Side-chain chemistry of a minibinder against a bacterial MutT/nudix family protein

A binder at this site on a bacterial MutT/nudix family protein has to cover a small nonpolar patch while accommodating the charges around it. Leucine, valine and glycine lie along a helix and its adjoining loop, bordered by arginines, lysines and acidic side chains that are costly to take out of water without a partner.

The target sequence is: MTQPKIGVGVLIVREGRLLLGRRRGSHGADSWSAPGGHLEFGETPEACARREVLEETGLVVGKLAKVAFTNDFFIAEKKHYVTLFMLTEDVRGTPQRCEPDKCAGWEWFSADELPQPLFAPLETLLQEGGLLPLLTGR

The starting design, a helical minibinder of 64 residues, is: QSKEEILENYLQLASKMENPEDQERYKKEFEAKKTNEEKLDLIVEWVPKALEERRERRRRRRRR

Here is the predicted structure of the unmutated complex.
């Protein structure tokens, strides 16, 4: 019996730009997403965020804010995610492509140049009005 | 979250790195730092090096 999964997406902002990477090898391949992954049993969302960012980019993040969640159905892939979005402007290091099987590279984008297509949870966040204020209203 | 909680998170993650001699050296350097900001800076320096060494060992073993 399948159950929805809890994802964590980490909106990392530096100098007014959002860090996104192009996905590989899983649902949403070739779409652009924030770093993130599955919340594991016993993990806080903050711990998950730090772990996934570190593993995928090598970045170290400081204080994280819980800013939104989305509910997304991937019907063709038979997946269902509730995604918790965390925000930080306290980031240290230079992003690296630590998991090349899963990501084609990391780039920084301003709010008016977001790439397409966005990974569905991030697109949902954008359509619900929860993304752009975080990038421009800081 | 306090800076102490953030640091403890990253220490736990760092203890899972593959090279125990590097882990012990960095732990000793970490404990010698006086402020939480200095400790976070050390983590920033340490982590990319450990990840790059891990990728290089994997590449050589997998013949990619």
């Amino acid at each position: 019996m399948t159950q929805p999964k809890i994802g964590v997406g980490v909106l990392i902002v530096r100098e007014g730009r959002l860090l996104l990477g192009r996905r590989r090898g899983s649902h949403g391949a070739d779409s652009w997403s924030a770093p993130g992954g599955h919340l594991e049993f016993g993990e806080t969302p903050e711990a998950c965020a730090r772990r996934e960012v570190l593993e995928e980019t090598g970045l170290v993040v400081g204080k994280l804010a819980k800013v939104a969640f989305t509910n997304d159905f991937f019907i063709a892939e038979k997946k269902h995610y509730v995604t918790l979005f965390m925000l930080t402007e306290d980031v240290r290091g230079t992003p690296q492509r630590c998991e090349p099987d899963k990501c084609a590279g990391w780039e920084w984008f301003s709010a008016d140049e977001l790439p397409q297509p966005l990974f569905a949870p991030l697109e949902t966040l954008l359509q619900e009005g929860g993304l752009l204020p975080l990038l421009t209203g800081r | 979250q306090s800076k102490e909680e953030i640091l403890e998170n990253y220490l736990q993650l760092a203890s899972k790195m593959e090279n125990p001699e590097d882990q012990e050296r960095y732990k000793k350097e970490f404990e010698a730092k006086k402020t939480n900001e200095e400790k976070l800076d050390l983590i920033v320096e340490w982590v990319p090096k450990a990840l790059e060494e891990r990728r290089e060992r994997r590449r050589r073993r997998r013949r990619r």

At the outset, binder residues Gln1, Ile6, Asn9 and Tyr10 surround target Arg50, and the binder's Leu13 lies against target Arg51 and Leu54. The binder's third helix meets target Leu54, Val60 and Arg92. All structures here are computed, and each effect on binding is a judgement drawn from a model's assessment of the interface, with nothing measured. Each step alters the parent, meaning the best design so far.

The first step puts leucine in place of Glu37, in the binder's third helix, and predicted binding is reduced. The glutamate forms a salt bridge with target Arg92, which leucine cannot do. Loss of that pairing is a plausible cause, although the variant cannot be placed reliably on the target.

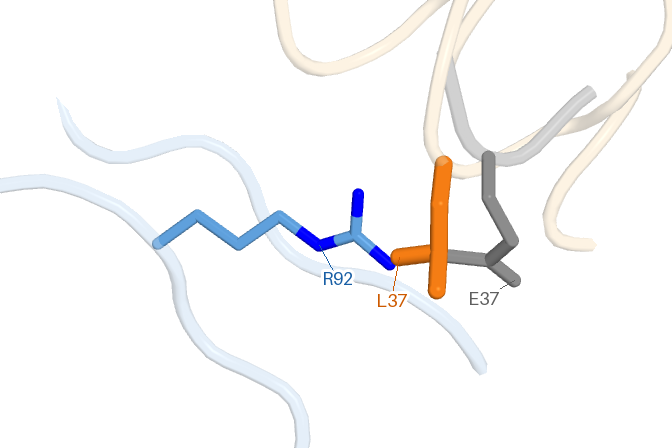
Leucine in place of binder Glu37 near target Arg92, overlaid on the parent's pose, with the old side chain gray, the new one orange and target residues blue. These views use one predicted model apiece and draw its polar contacts as dashes; the discussion ignores those that don't recur across predictions.

Lysine in place of Glu52, further along that helix, leaves predicted binding essentially unchanged. The glutamate has no consistent partner on the target, which may explain why reversing its charge matters little. The variant's binding geometry is uncertain, and the parent is retained.

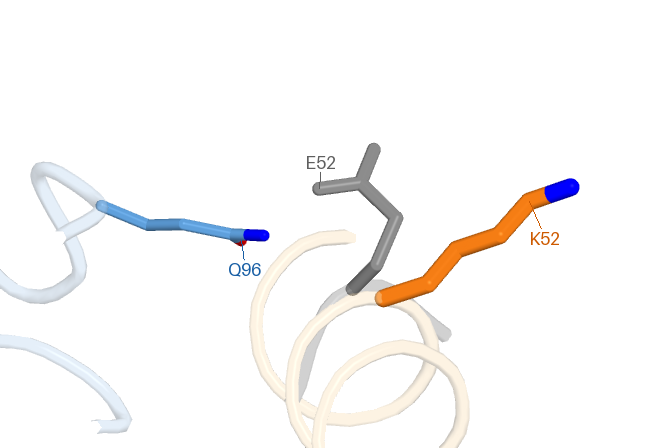
Lysine in place of binder Glu52, overlaid on the parent's pose, with target Gln96.

In the binder's first helix, asparagine in place of Ile6 together with tryptophan in place of Leu13 is predicted to weaken binding. Ile6 rests against target Arg50 and Gly62, and Leu13 against target Arg51 and Leu54. Added polarity at one position or added bulk at the other could disturb this fit, but the variant has no dependable pose and the effects cannot be separated.

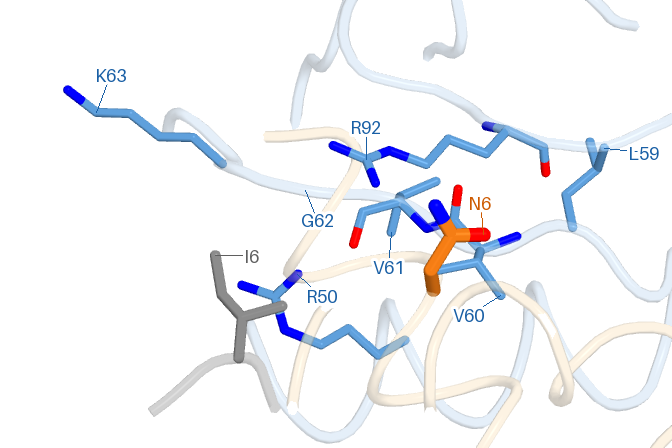
Asparagine in place of binder Ile6, overlaid on the parent's pose, with target Arg50, Leu59 to Lys63, and Arg92.

With phenylalanine in place of Leu40, in the third helix, predicted binding is greatly improved. Leucine contacts target Arg92, whereas the ring reaches both Arg92 and Val60, probably because its broad face suits an arginine beside a nonpolar patch. Elsewhere, binder Tyr10 gains packing against target Val61 and binder Met17 against target Leu54, while binder Asn9 leaves target Ala47 and binder Asp41 loses its salt bridge to Arg92. This variant becomes the parent.

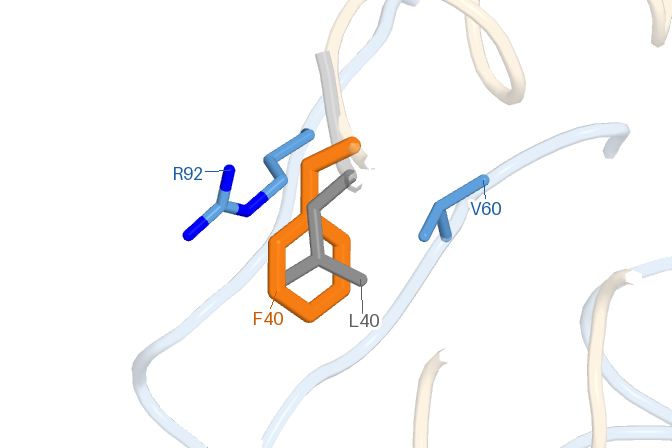
Phenylalanine in place of binder Leu40, with target Val60 and Arg92.

Phenylalanine in place of Tyr10, in the first helix, is predicted to weaken binding sharply. The tyrosine lies against target Arg50, Leu54, Val60 and Val61 and hydrogen bonds to the Val61 backbone. Only the hydroxyl is removed, yet no reliable pose emerges, suggesting that this bond helps to position the binder.

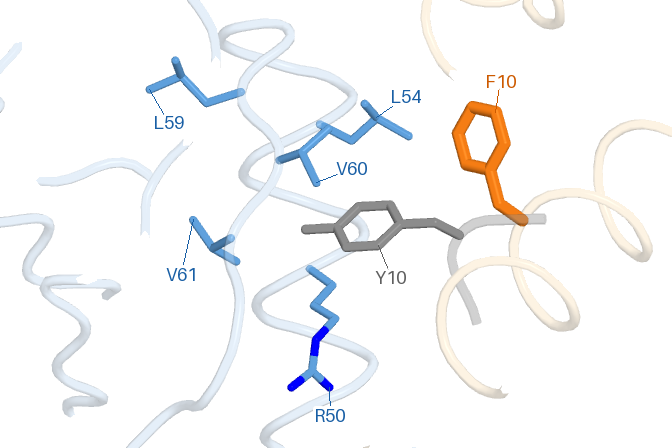
Phenylalanine in place of binder Tyr10, overlaid on the parent's pose, with target Arg50, Leu54 and Leu59 to Val61.

Valine in place of Ala50, in the third helix, improves predicted binding and is carried forward. Neither side chain touches the target consistently, so the effect appears indirect. A turn away, binder Arg54 now meets target Glu55 and forms a salt bridge with target Glu99. Binder Asn9 also regains target Ala47, while binder Tyr10 loses its packing against target Val61.

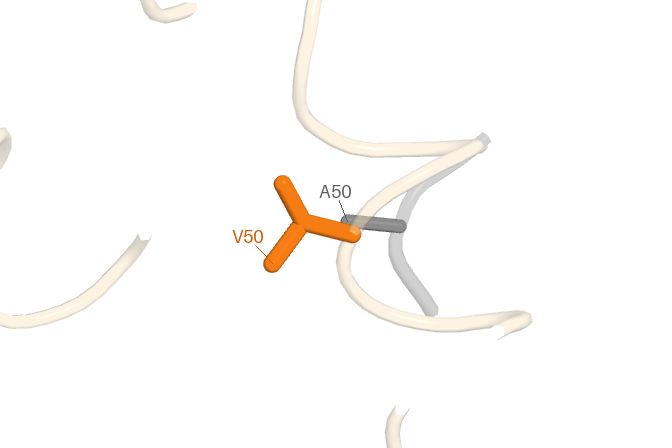
Valine in place of binder Ala50, with no target residue near enough to show.

The next step combines isoleucine in place of Lys49 with lysine in place of Arg58, both in the third helix, and predicted binding is reduced. Position 49 has no steady partner before or after, while Lys58 fails to keep the arginine's salt bridge to target Glu99. Binder Arg54 also loses its bridge to Glu99, and binder Gln1 and Tyr10 lose packing against target Glu46 and Leu54, respectively. Poorer charge pairing may contribute, but neither substitution can be blamed alone.

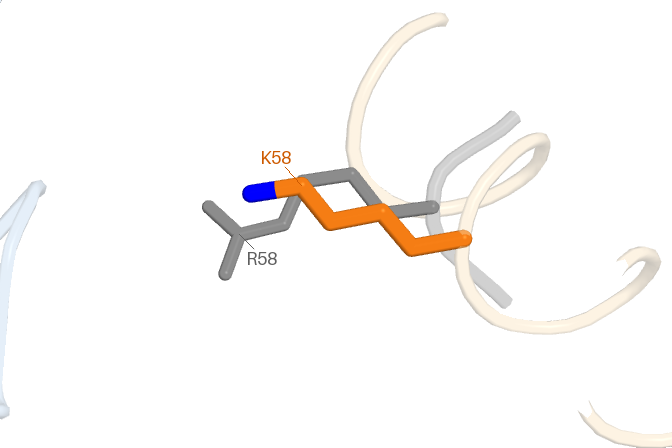
Lysine in place of binder Arg58, with the parent overlaid on the new pose and no target residue near enough to show.

Aspartate in place of Asn9 and tyrosine in place of Ala14, both in the first helix, are together predicted to strengthen binding. Asp9 stays against target Arg50 and adds a salt bridge to it, though it gives up target Ala47. Tyr14 reaches target Leu54, which alanine does not. Binder Val44 gains target Arg92, while binder Tyr10, Leu13 and Phe40 lose target Leu54, Arg50 and Val60, respectively. The charge pair, the added nonpolar cover or both may account for the gain, and both substitutions enter the parent.

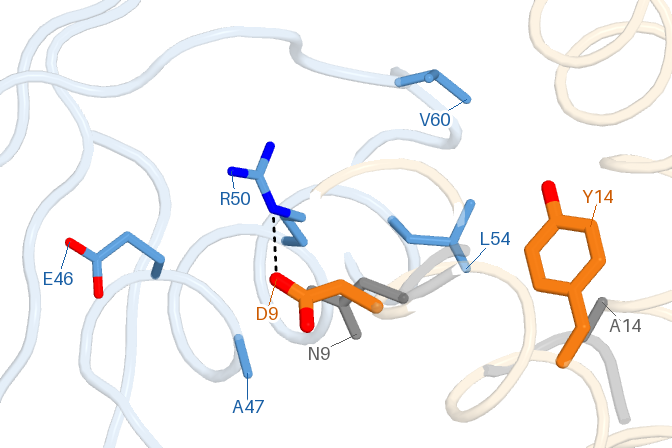
Aspartate in place of binder Asn9 and tyrosine in place of Ala14, with target Glu46, Ala47, Arg50, Leu54 and Val60.

When the binder takes glutamate in place of Asp9 and isoleucine in place of Val47, predicted binding is reduced. Glu9 keeps the salt bridge to target Arg50 but no longer nestles against it, and Ile47 touches target Leu54 and Gly58 just as valine does. Binder Phe40 recovers target Val60, but binder Lys3 approaches the similarly charged target Arg92. The longer acid may fit less closely, though this pair of substitutions cannot establish that.

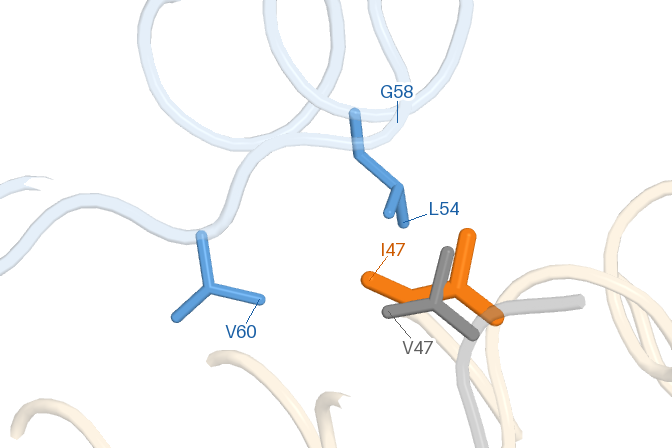
Isoleucine in place of binder Val47, with target Leu54, Gly58 and Val60.

Phenylalanine in place of Tyr10, now tried in the current parent, reduces predicted binding. The ring remains against target Arg50 and Val60 and touches Val61, but the backbone hydrogen bond is gone. Binder Met17 also leaves target Leu54 and Glu55, while binder Ile6 gains target Lys63 and binder Arg58 pairs with target Asp101. Since the ring stays seated, the missing hydroxyl is again the likely cause.

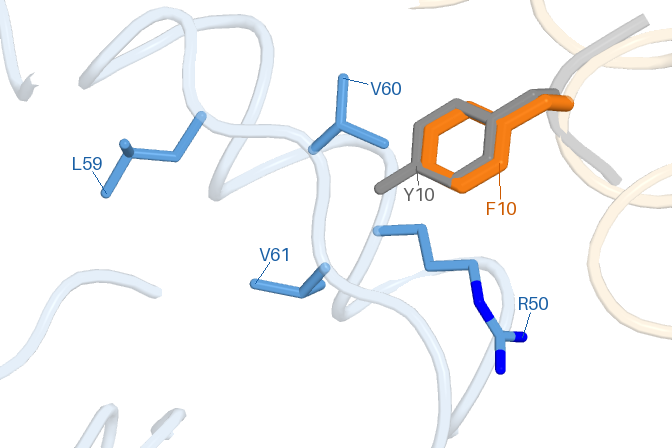
Phenylalanine in place of binder Tyr10, with target Arg50, Leu59, Val60 and Val61.

Isoleucine in place of Tyr10, with glutamate in place of Leu51 in the third helix, brings a large fall in predicted binding. Isoleucine offers neither the ring nor the hydroxyl, and glutamate puts a charge where leucine only grazes target Leu54, Glu55, Gly58 and Cys98. The earlier steps make the loss of tyrosine a likely contributor, but the variant has no trustworthy pose and the glutamate's share is unknown.

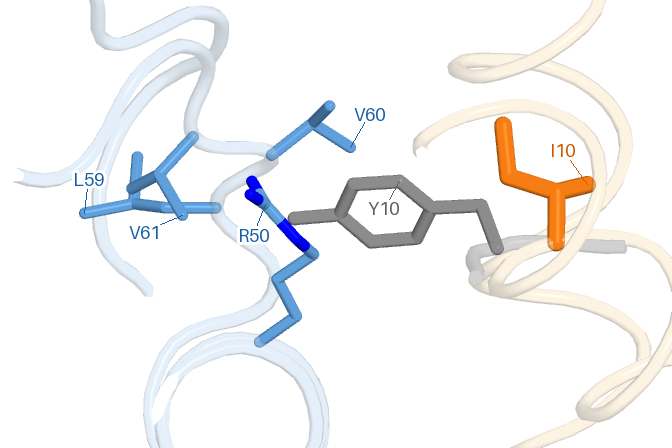
Isoleucine in place of binder Tyr10, overlaid on the parent's pose, with target Arg50 and Leu59 to Val61.

With lysine in place of Arg58 as the binder's only substitution, predicted binding is unchanged, and the parent stays. Neither residue holds a target contact here. This does not settle the earlier paired result, because in that parent the arginine forms a salt bridge.

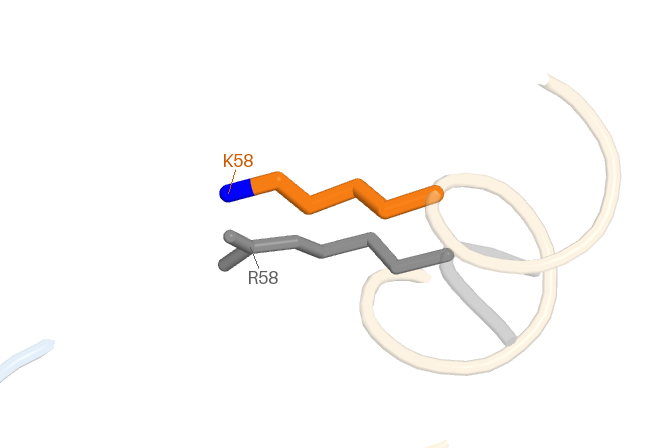
Lysine in place of binder Arg58, with no target residue within drawing range.

Proline in place of Phe40 is predicted to weaken binding severely. The ring's packing against target Arg92 dwindles to a glancing touch, and proline, lacking a backbone amide hydrogen, may also distort the third helix. Binder Tyr14 and Met17 lose target Leu54, and Met17 loses target Glu55. New contacts from binder Ile6, Leu51 and Arg58 to target Lys63, Cys98 and Asp101, respectively, evidently do not compensate.

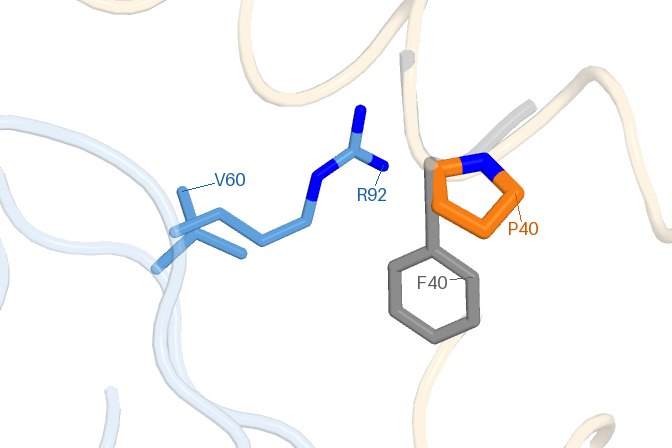
Proline in place of binder Phe40, with target Val60 and Arg92.

Valine in place of Ile43, in the third helix, improves predicted binding and gives the next parent. Both side chains rest on target Val60, so the local contact does not explain the gain. Binder Leu51 now meets target Cys98 and binder Arg58 pairs with target Asp101, as binder Tyr14 and Met17 withdraw from the target helix. The smaller residue may let the binder settle differently, but similar shifts accompany proline at position 40, so they are not a sufficient explanation.

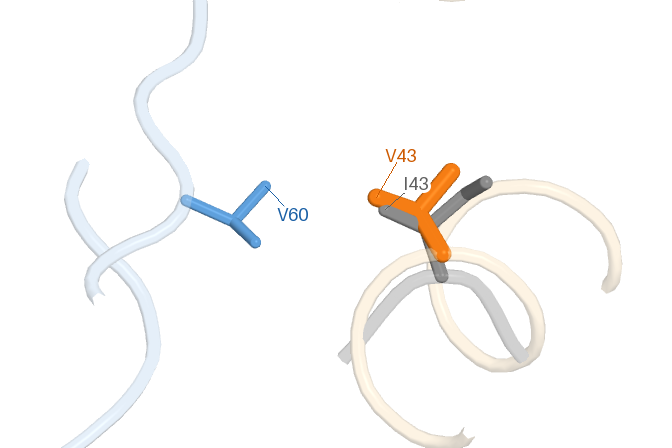
Valine in place of binder Ile43, with target Val60.

Arginine in place of Val50 makes no appreciable difference to predicted binding and is not kept. Valine scarcely reaches target Leu54, whereas arginine lies against it and forms a salt bridge with target Glu55. Binder Tyr10 and Leu51 also gain contact with Leu54 as binder Leu13 loses it. The cost of ordering and desolvating a flexible, charged side chain may offset these additions.

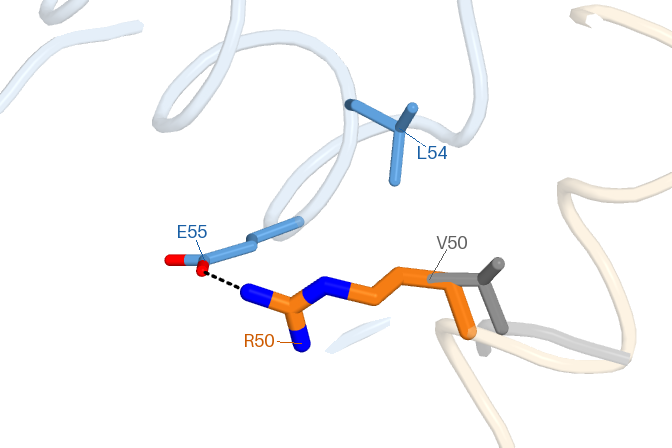
Arginine in place of binder Val50, with target Leu54 and Glu55.

Valine in place of Leu13, combined with aspartate in place of Arg62 near the binder's C terminus, reduces predicted binding. The shorter Val13 keeps target Arg51 but loses target Leu54. Asp62 cannot preserve the arginine's salt bridge to target Asp101 and may repel that residue, whose bridge to binder Arg58 also disappears. Either substitution could be responsible.

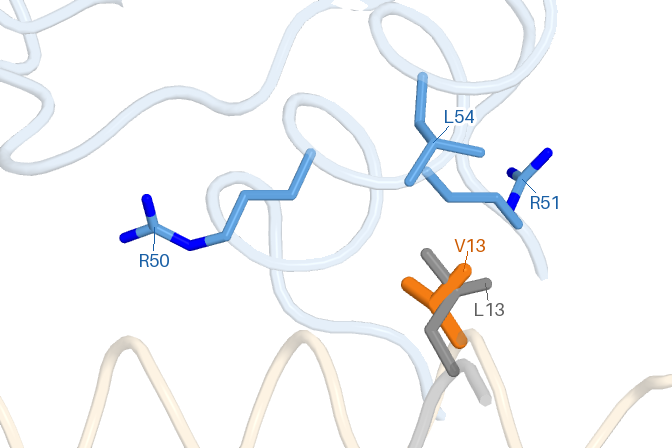
Valine in place of binder Leu13, with target Arg50, Arg51 and Leu54.

For tyrosine in place of Leu13, predicted binding is about the same, and leucine remains. The ring preserves the contacts with target Arg51 and Leu54 and adds packing and a hydrogen bond to target Glu55, while binder Tyr10 and Leu51 gain Leu54. The new bond may do little more than replace bonds to water.

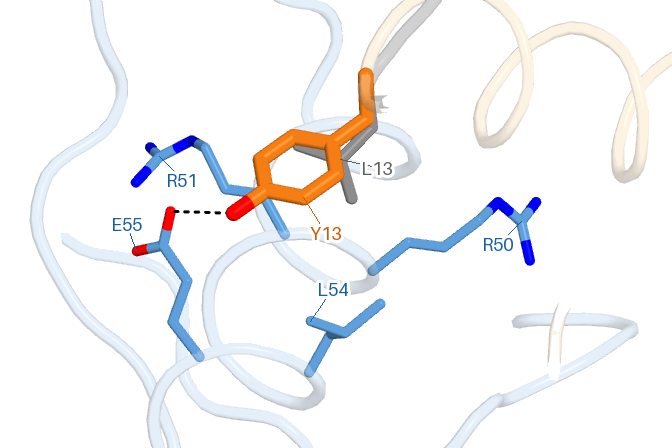
Tyrosine in place of binder Leu13, with target Arg50, Arg51, Leu54 and Glu55.

Histidine in place of Arg54, in the third helix, leaves predicted binding level and is not adopted. Arginine forms salt bridges with target Glu55 and Glu99 but sits near the positive target Lys102. Histidine stays against Glu55 and hydrogen bonds to Glu99, while binder Arg58 takes up a bridge to Glu99. This exchange, with less repulsion, plausibly balances the loss.

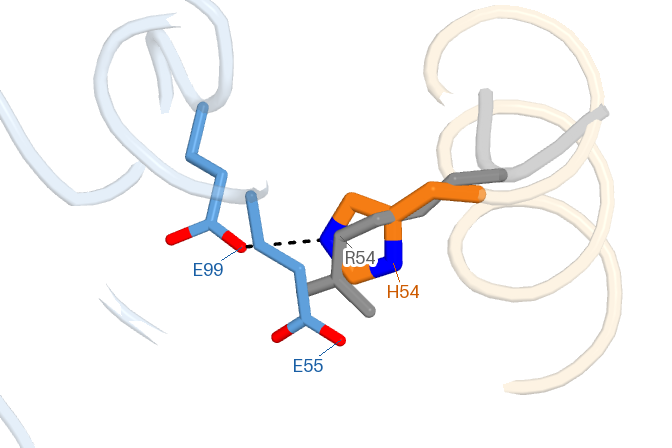
Histidine in place of binder Arg54, with target Glu55 and Glu99.

The best design overall carries Asp9, Tyr14, Phe40, Val43 and Val50. Its interface is modelled with confidence, and its predicted binding is greatly improved over the start. Its sequence is: QSKEEILEDYLQLYSKMENPEDQERYKKEFEAKKTNEEKFDLVVEWVPKVLEERRERRRRRRRR

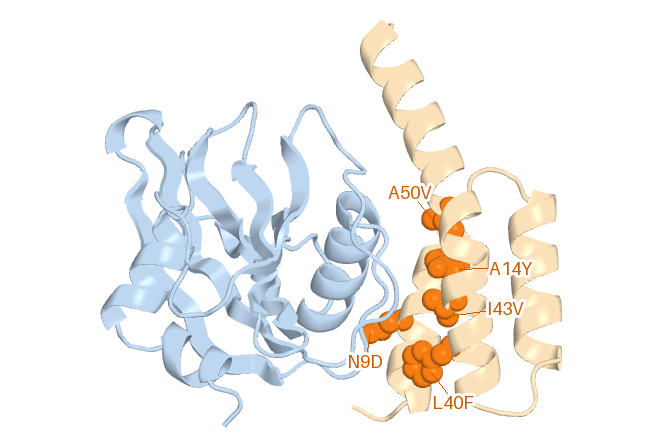
The final complex, with the target pale blue, the binder pale orange and the side chains that differ from the start as orange spheres.

Against this target, the predictions most clearly favor tyrosine at binder position 10, hydrogen bonded to the backbone of target Val61, and phenylalanine at position 40, against target Arg92, with binder Glu37 supplying the opposite charge. Around target Arg50, the favored design has Gln1, Ile6 and a short acid at position 9, although the evidence for Asp9 is shared with Tyr14, which ends without a steady contact. Target Leu54 and Val60 are covered by nonpolar residues: leucine at binder position 13, where tyrosine serves equally, and valines at 43, 44 and 47. Valine is also preferred to alanine at position 50, apparently indirectly.

Binder Arg54, Arg58 and Arg62 complement the acidic edge formed by target Glu55, Glu99 and Asp101, although histidine at 54 or lysine at 58 is tolerated singly. The predictions argue against removing the hydroxyl at position 10, placing proline at 40 or replacing the acid at 37 with leucine. Less certainly, they disfavor shortening residue 13 while making residue 62 acidic, and they give no clear reward for extra polar contacts to target Glu55.